The binder covers a patch of a STAS/SEC14 domain-containing protein from Lysobacter, formed by two helices, the strand between them and neighbouring loops. Charged and nonpolar side chains lie side by side across this surface, and the 72-residue helical minibinder meets it mainly with its third helix.

Target sequence: MDAPKVPFEVTFQLSGKRLRAEISGVHDTWEVMLSRWMDIADEVRRRRPTQLLVVDRMAGNPMAPGDRQRFIAALIGQGLEGVRIAYVEAHDDRIPLAESVEILARERGYAVRVFGNEAAASVWLTYGEE

Starting binder sequence: LSLLREMVRRYREDPRPGLEDEALREARRLLAELREEAERNPGGSEAARAAQRRRERRVYELLAELEAIAAQ

Predicted structure:
Amino acid sequence: MDAPKVPFEVTFQLSGKRLRAEISGVHDTWEVMLSRWMDIADEVRRRRPTQLLVVDRMAGNPMAPGDRQRFIAALIGQGLEGVRIAYVEAHDDRIPLAESVEILARERGYAVRVFGNEAAASVWLTYGEE
Amino acid sequence: LSLLREMVRRYREDPRPGLEDEALREARRLLAELREEAERNPGGSEAARAAQRRRERRVYELLAELEAIAAQ
């Protein structure tokens, strides 16, 4: 296993068709954020899950509001299309920004929803409609 | 949404299968209603879409509570 290129860690657990990605680290920047999402996309392309559960525990500054479209644009074609994605934001005060990204991503056809706790995300992945 | 919250409260106090079924039916109804509202207002404001997303999240939080109670 190669050392991380940036100061974050992503751990993966596959259970049936659900890939769980847990993100942790202390310094979030644009490059770190993009890098961890590219790592997630790589794993999705390898494992081909139908469900992706992202539990984001990153500390530090989140994506600036002006970067939302850049973020979505960077992920186009990376393998996340057609995967049901639940994103769990550990920091309540960051949920509104995550919701704004969710709205833009859903306009582009992504099956993504934001949650404040993993139990609710898991229920939506199992039983919810898009 | 207040009705679903009350149904979950009742189930927590008396976890009978019929009460769980009632709560599940109400949750499905609410999600369908929220989806219909979104379809009627596809160009709605960002604030309105965010508010609708928050209501959906609350439904799934209540469903997770039902699941946790049922597992006890």
């Amino acid at each position: 296993m190669d050392a991380p290129k940036v100061p974050f860690e992503v751990t993966f657990q596959l259970s049936g068709k659900r890939l769980r990605a847990e993100i942790s680290g202390v310094h979030d920047t644009w490059e770190v954020m993009l890098s961890r999402w590219m790592d997630i996309a790589d794993e999705v392309r390898r494992r081909r899950p139908t469900q992706l559960l992202v539990v984001d525990r990153m500390a530090g500054n989140p994506m600036a509001p002006g970067d939302r479209q850049r973020f979505i644009a960077a992920l186009i074609g990376q393998g996340l299309e057609g995967v049901r994605i639940a994103y769990v934001e550990a920091h309540d005060d960051r949920i509104p920004l995550a919701e704004s990204v969710e709205i833009l991503a859903r306009e582009r056809g992504y099956a993504v929803r934001v949650f404040g706790n993993e139990a609710a995300a898991s229920v939506w992945l199992t039983y919810g409609e898009e | 949404l207040s009705l679903l919250r009350e149904m979950v409260r009742r189930y927590r106090e008396d976890p009978r299968p019929g009460l769980e079924d009632e709560a599940l039916r109400e949750a499905r109804r609410l999600l369908a209603e929220l989806r219909e509202e979104a379809e009627r207002n596809p160009g709605g404001s960002e604030a309105a879409r965010a508010a609708q997303r928050r209501r959906e999240r609350r439904v799934y939080e209540l469903l997770a509570e039902l699941e946790a109670i049922a597992a006890q």

All structures and changes in binding described here are computed from modelled interfaces, and none is measured. Mutations are made in the binder, and each variant is compared with its parent, the best design so far, which is initially the starting sequence.

Y60→V is predicted to destabilize the complex greatly. In the parent, this third-helix tyrosine rests against target F115, A120, V123, W124 and G128. The variant has no reliable docked arrangement, and valine is probably too short to span those residues.

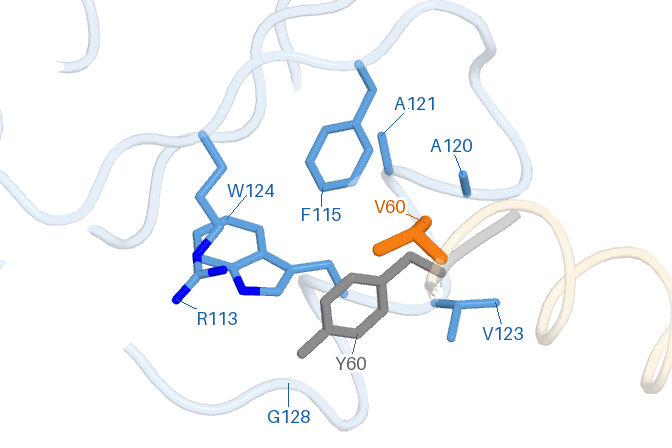
Y60→V overlaid on the parent's pose near target F115, V123 and W124, with the old side chain gray, the new one orange and target residues blue. Here and below, any dashes link polar atoms that lie close in one sampled model; the text follows the consensus of the predictions, so the two can differ.

R57→I is predicted to destabilize the complex severely. The arginine, one turn earlier, forms a salt bridge with target E99 and lies against V114 and F115. Isoleucine offers a nonpolar surface but neither the charge nor the reach, which may explain why the model cannot place the binder with confidence.

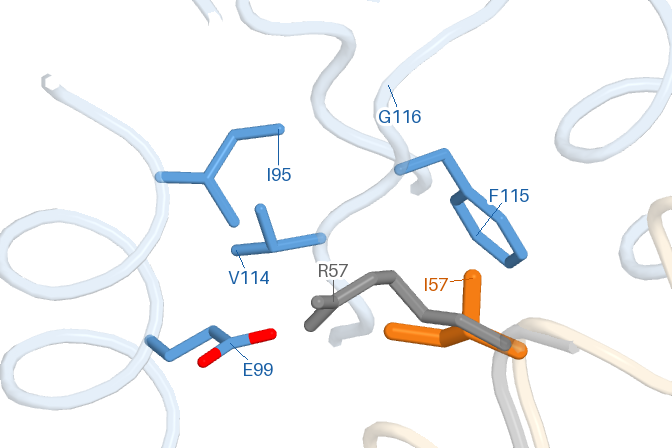
R57→I beside target E99, V114 and F115.

With E46→S + A50→G + Y60→F + E61→D, the predicted destabilization is large and the binding mode uncertain. Serine gives up the salt bridge to target R68, and phenylalanine lacks the tyrosine hydroxyl. Binder A50 and E61 only graze the target, although glycine could loosen the helix. No single mutation can be held responsible.

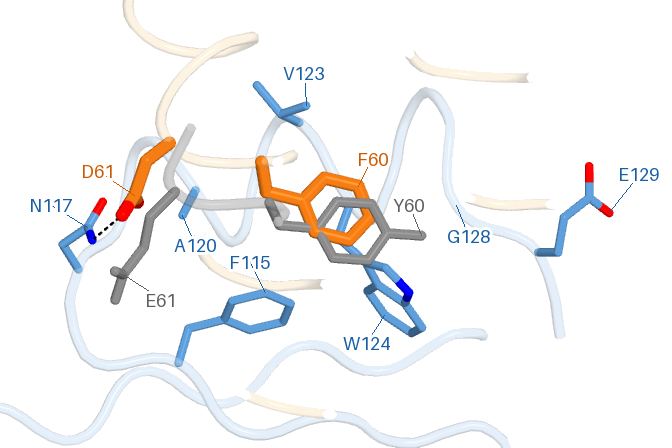
Y60→F and E61→D near target F115, N117, A120 and W124.

R57→Q is predicted to destabilize the complex sharply, leaving no dependable pose. Glutamine can donate hydrogen bonds but cannot form the salt bridge with target E99, so polarity alone seems a poor substitute for arginine.

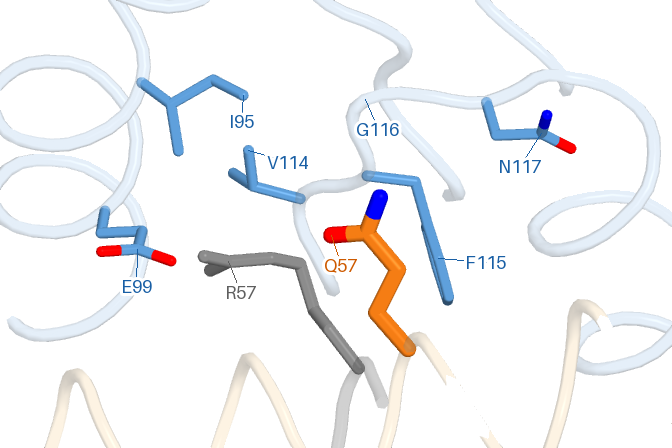
R57→Q beside target E99, V114 and F115.

For Y60→I, the model predicts a much less stable complex, with the docking unresolved. Isoleucine is larger than valine but still lacks the broad ring that meets target F115, V123 and W124. Hydrophobicity alone is apparently insufficient here.

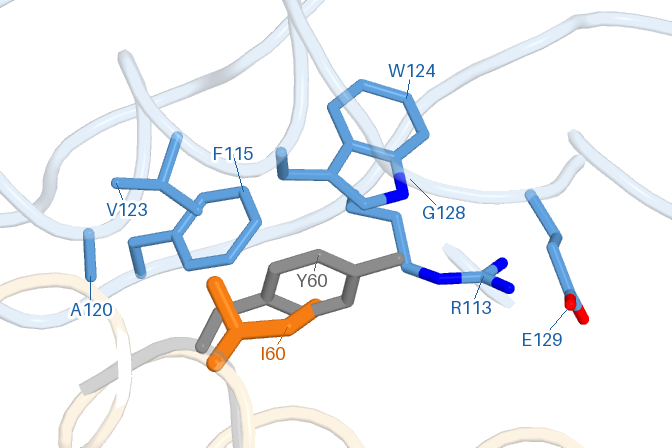
Y60→I among target F115, A120, V123 and W124.

R35→L + E46→D + R53→L + A64→I is predicted to destabilize the complex heavily. The leucines remove salt bridges to target E129 and E102, aspartate shortens the side chain paired with target R68, and isoleucine adds bulk beside target A119. With no trustworthy pose, these effects cannot be separated.

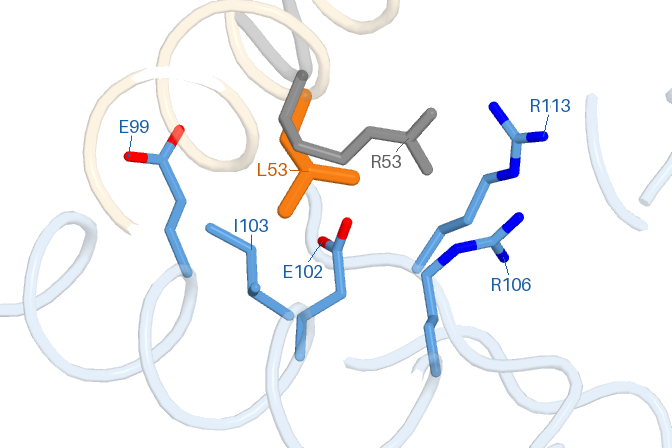
R53→L overlaid on the parent's pose near target E102, I103 and R106.

E46→P leaves the predicted stability about the same. The salt bridge with target R68 disappears, and proline makes no lasting contact in its place, so that ion pair appears to contribute little. Proline is probably tolerated because the position lies at the beginning of the third helix. The parent is retained.

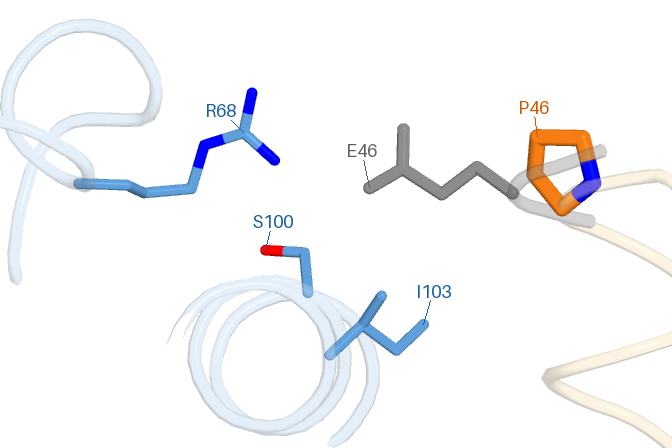
E46→P with target R68, S100 and I103.

A64→Q is predicted to destabilize the complex substantially. The alanine methyl sits against target A119, where a longer, polar side chain may have too little room. The variant's placement is too uncertain to confirm this.

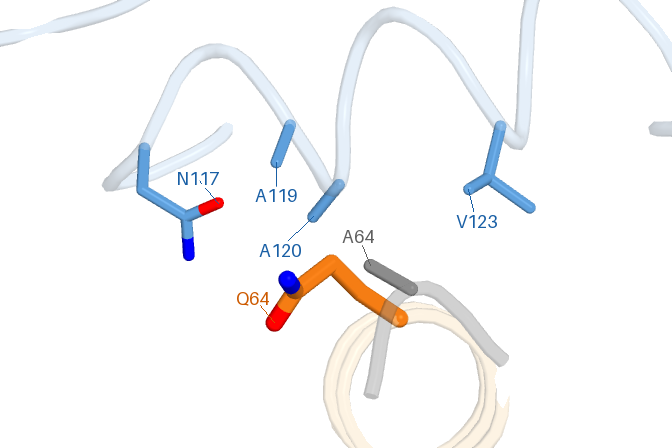
A64→Q near target A119, A120 and V123.

R53→H has no appreciable effect on predicted stability. Arginine forms a salt bridge with target E102 but also brings positive charge close to target R106 and R113. Histidine touches E102 and hydrogen-bonds to it, plausibly trading some attraction for less repulsion. It is not carried forward.

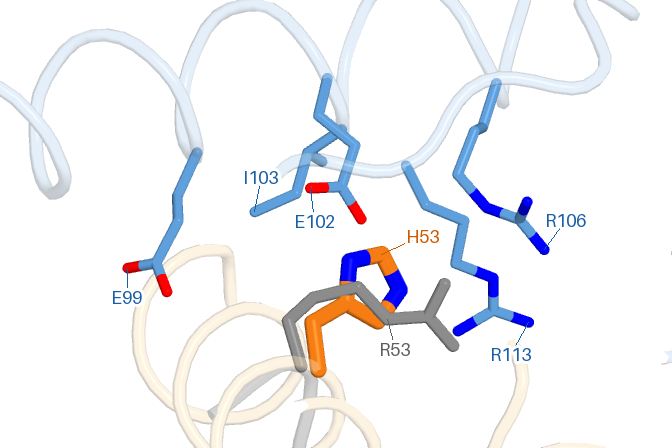
R53→H near target E102, R106 and R113.

E46→F is predicted to stabilize the complex greatly. In place of the salt bridge with target R68, the ring settles against target S100 and I103. Since proline loses the same bridge without benefit, the gain most likely comes from covering this nonpolar surface. This variant becomes the parent.

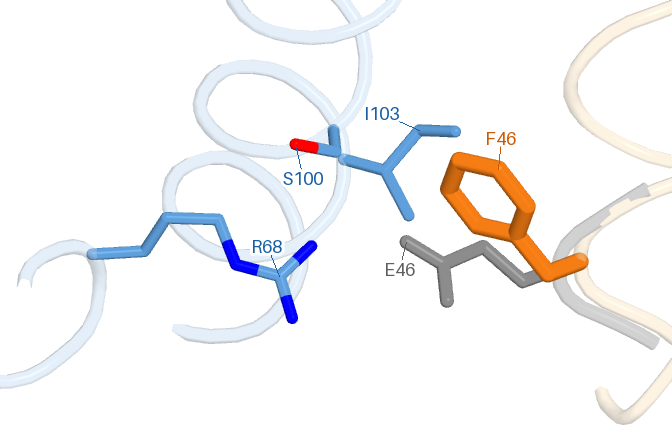
E46→F with target R68, S100 and I103.

On this background, R57→A is predicted to destabilize the complex markedly. Alanine still touches target F115 but loses V114 and the salt bridge with E99. New contacts elsewhere, including a hydrogen bond from binder R53 to the backbone of target V112, do not compensate. As with isoleucine and glutamine, the missing long cation is the likely cause.

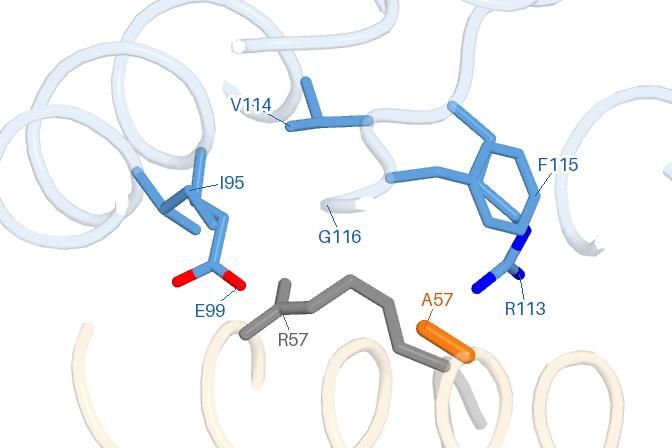
R57→A beside target E99, V114 and F115.

R53→V is predicted to stabilize the complex. In the current parent, arginine pairs with target E102 and hydrogen-bonds to the V114 backbone, but remains close to the like charges of R106 and R113. Valine fits against target E99, E102 and I103 without that conflict. Binder E56 gains a salt bridge with target R106, though it also approaches the negative E102, and binder R57 reaches target I95. Closer packing and reduced repulsion probably both help, and the valine is kept.

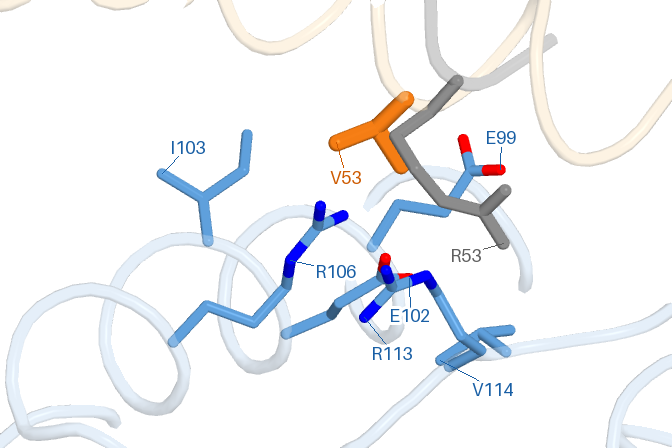
R53→V among target E99, E102, I103 and R106.

R35→Y is predicted to destabilize the complex. At this second-helix position, a salt bridge with target E129 gives way to simple contact with it and a hydrogen bond to target R113. Binder R57 also loses target I95, and binder Y60 loses target V123, suggesting that the cost extends into the main interface.

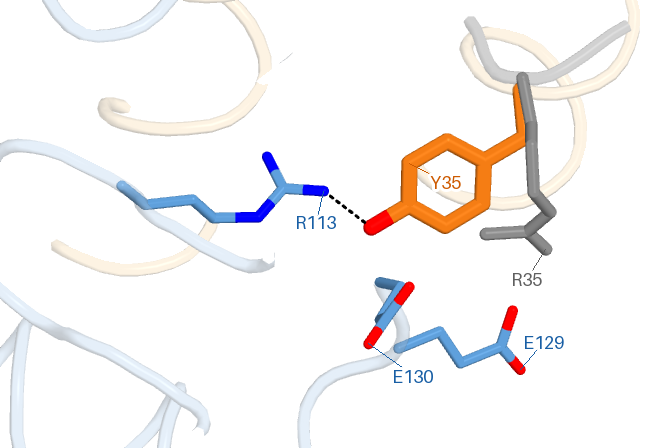
R35→Y near target R113 and E129.

Together, S45→P + R49→K + A50→R + E56→V are predicted to stabilize the complex. Lysine keeps the contact with target I103 and pairs with E107, whereas the arginine it replaces sits near the like charge of R106. Binder R50 makes fuller contact with I103 than alanine does. Binder V56 lies against target R113, giving up salt bridges to R106 and R113 but escaping the negative charge of E102. Position 45, in the preceding loop, stays clear of the target. The benefit cannot be assigned to one mutation, and all four enter the parent.

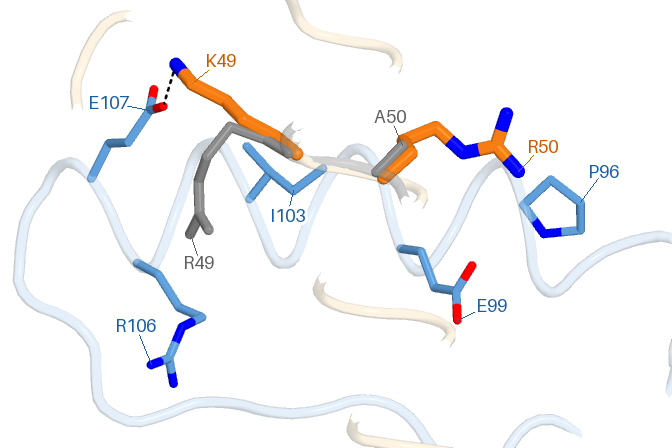
R49→K and A50→R near target I103, R106 and E107.

K49→I + R50→M + Y60→F + E61→V is predicted to destabilize the complex severely. The binder shifts, and none of the four new side chains holds a steady contact. The salt bridge to target E107 and the aromatic packing around target W124 both vanish, and binder V53, R57 and L63 lose contacts too. Phenylalanine at position 60 is again one mutation among several, so the importance of the hydroxyl remains open.

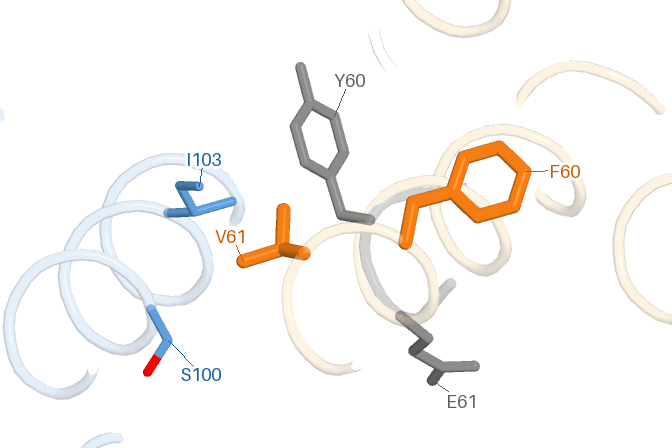
Y60→F and E61→V, with the parent binder overlaid on the variant's pose and target S100 and I103 drawn.

A large destabilization is predicted for V53→A + R54→Q + E61→M + L63→Y. Alanine only brushes the target, giving up valine's fit against E99, E102 and I103, while binder positions 54 and 61 remain marginal. The tyrosine keeps target V123 and adds Y127, and binder R57 gains some packing. The emptied space at position 53 is a plausible cause, but it is not tested alone.

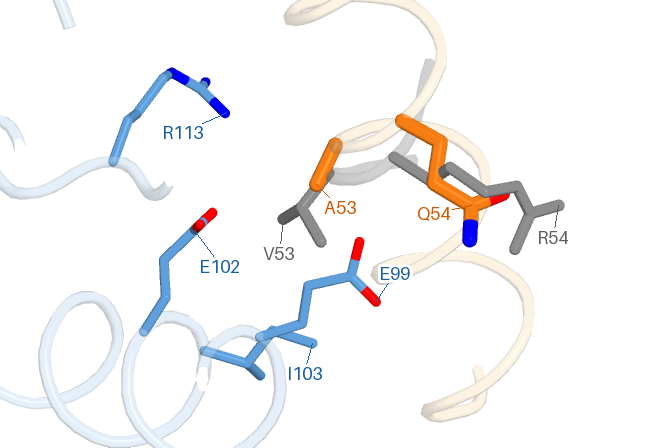
V53→A and R54→Q near target E99, E102 and I103.

L31→V is predicted to destabilize the complex strongly, although neither side chain at this second-helix position has a lasting target contact. Binder R35 and R50 gain salt bridges with target E130 and E99, respectively, while binder R57 loses target I95. These contacts do not explain so large a loss, though valine might disturb the binder's own helix or packing.

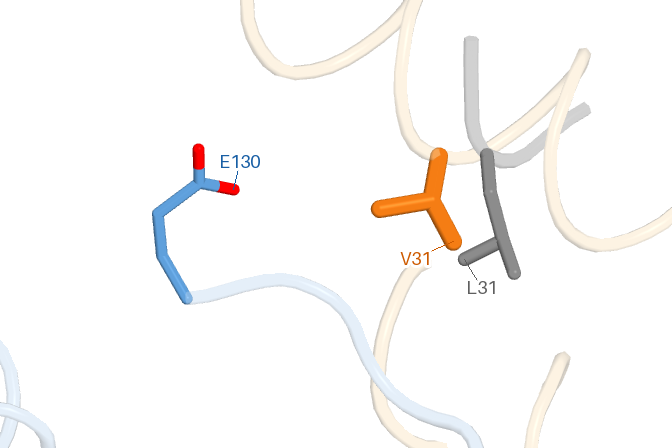
L31→V with target E130.

With A64→I, the complex is predicted to be far less stable. Isoleucine keeps alanine's contacts with target A119 and A120 and adds V123, but binder L63 loses V123 and binder Y60 loses target G128. The extra bulk seems to displace its neighbours, consistent with the result for glutamine.

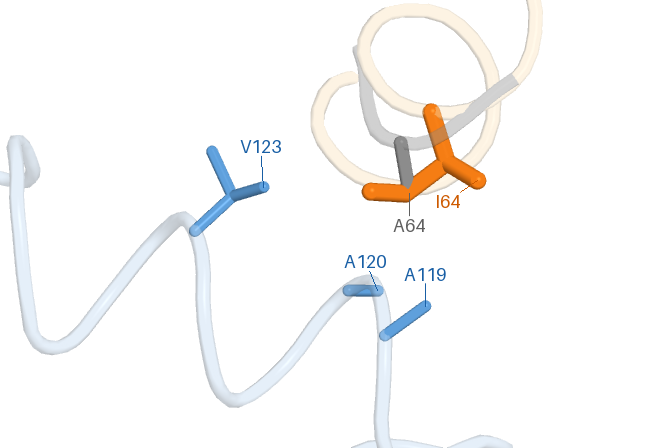
A64→I against target A119, A120 and V123.

The best design overall carries S45→P + E46→F + R49→K + A50→R + R53→V + E56→V. It has a confidently modelled interface and is predicted to form a much more stable complex than the starting binder.

Final binder sequence: LSLLREMVRRYREDPRPGLEDEALREARRLLAELREEAERNPGGPFAAKRAQVRRVRRVYELLAELEAIAAQ

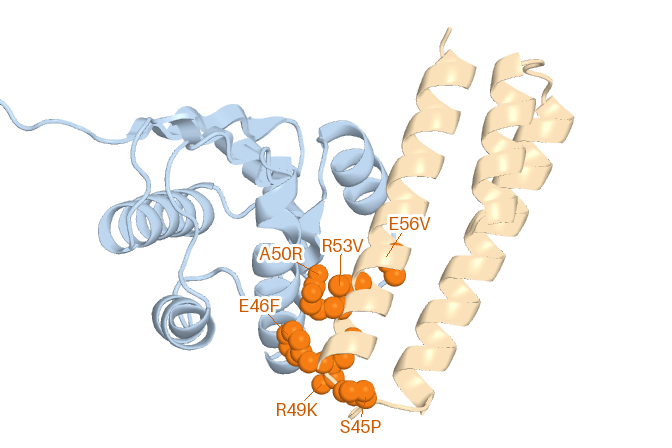
The whole final complex, with the target pale blue, the binder pale orange and side chains that differ from the start as orange spheres.

For this target, the predictions favor a helix that combines close packing with a few well-placed positive charges. Binder position 60 calls for tyrosine against target F115, V123, W124 and G128, and position 57 for arginine, which pairs with target E99 while lying over I95 and F115. Position 46 benefits from an aromatic ring on target S100 and I103, and position 53 from a compact nonpolar side chain, valine, against target E99, E102 and I103. Position 64 is best kept as small as alanine beside target A119 and A120, with binder L63 resting on target V123. Binder K49, R50 and V56 complete the contacts with target I103, E107 and R113, although they are supported only as a group.

The predictions argue against branched aliphatic residues at 60, loss of arginine at 57 and bulk at 64, and they favor retaining binder L31 and R35. A salt bridge is not automatically worth keeping: those at positions 46 and 53 can be exchanged for packing with a predicted gain, whereas every tested replacement at 57 is predicted to be costly.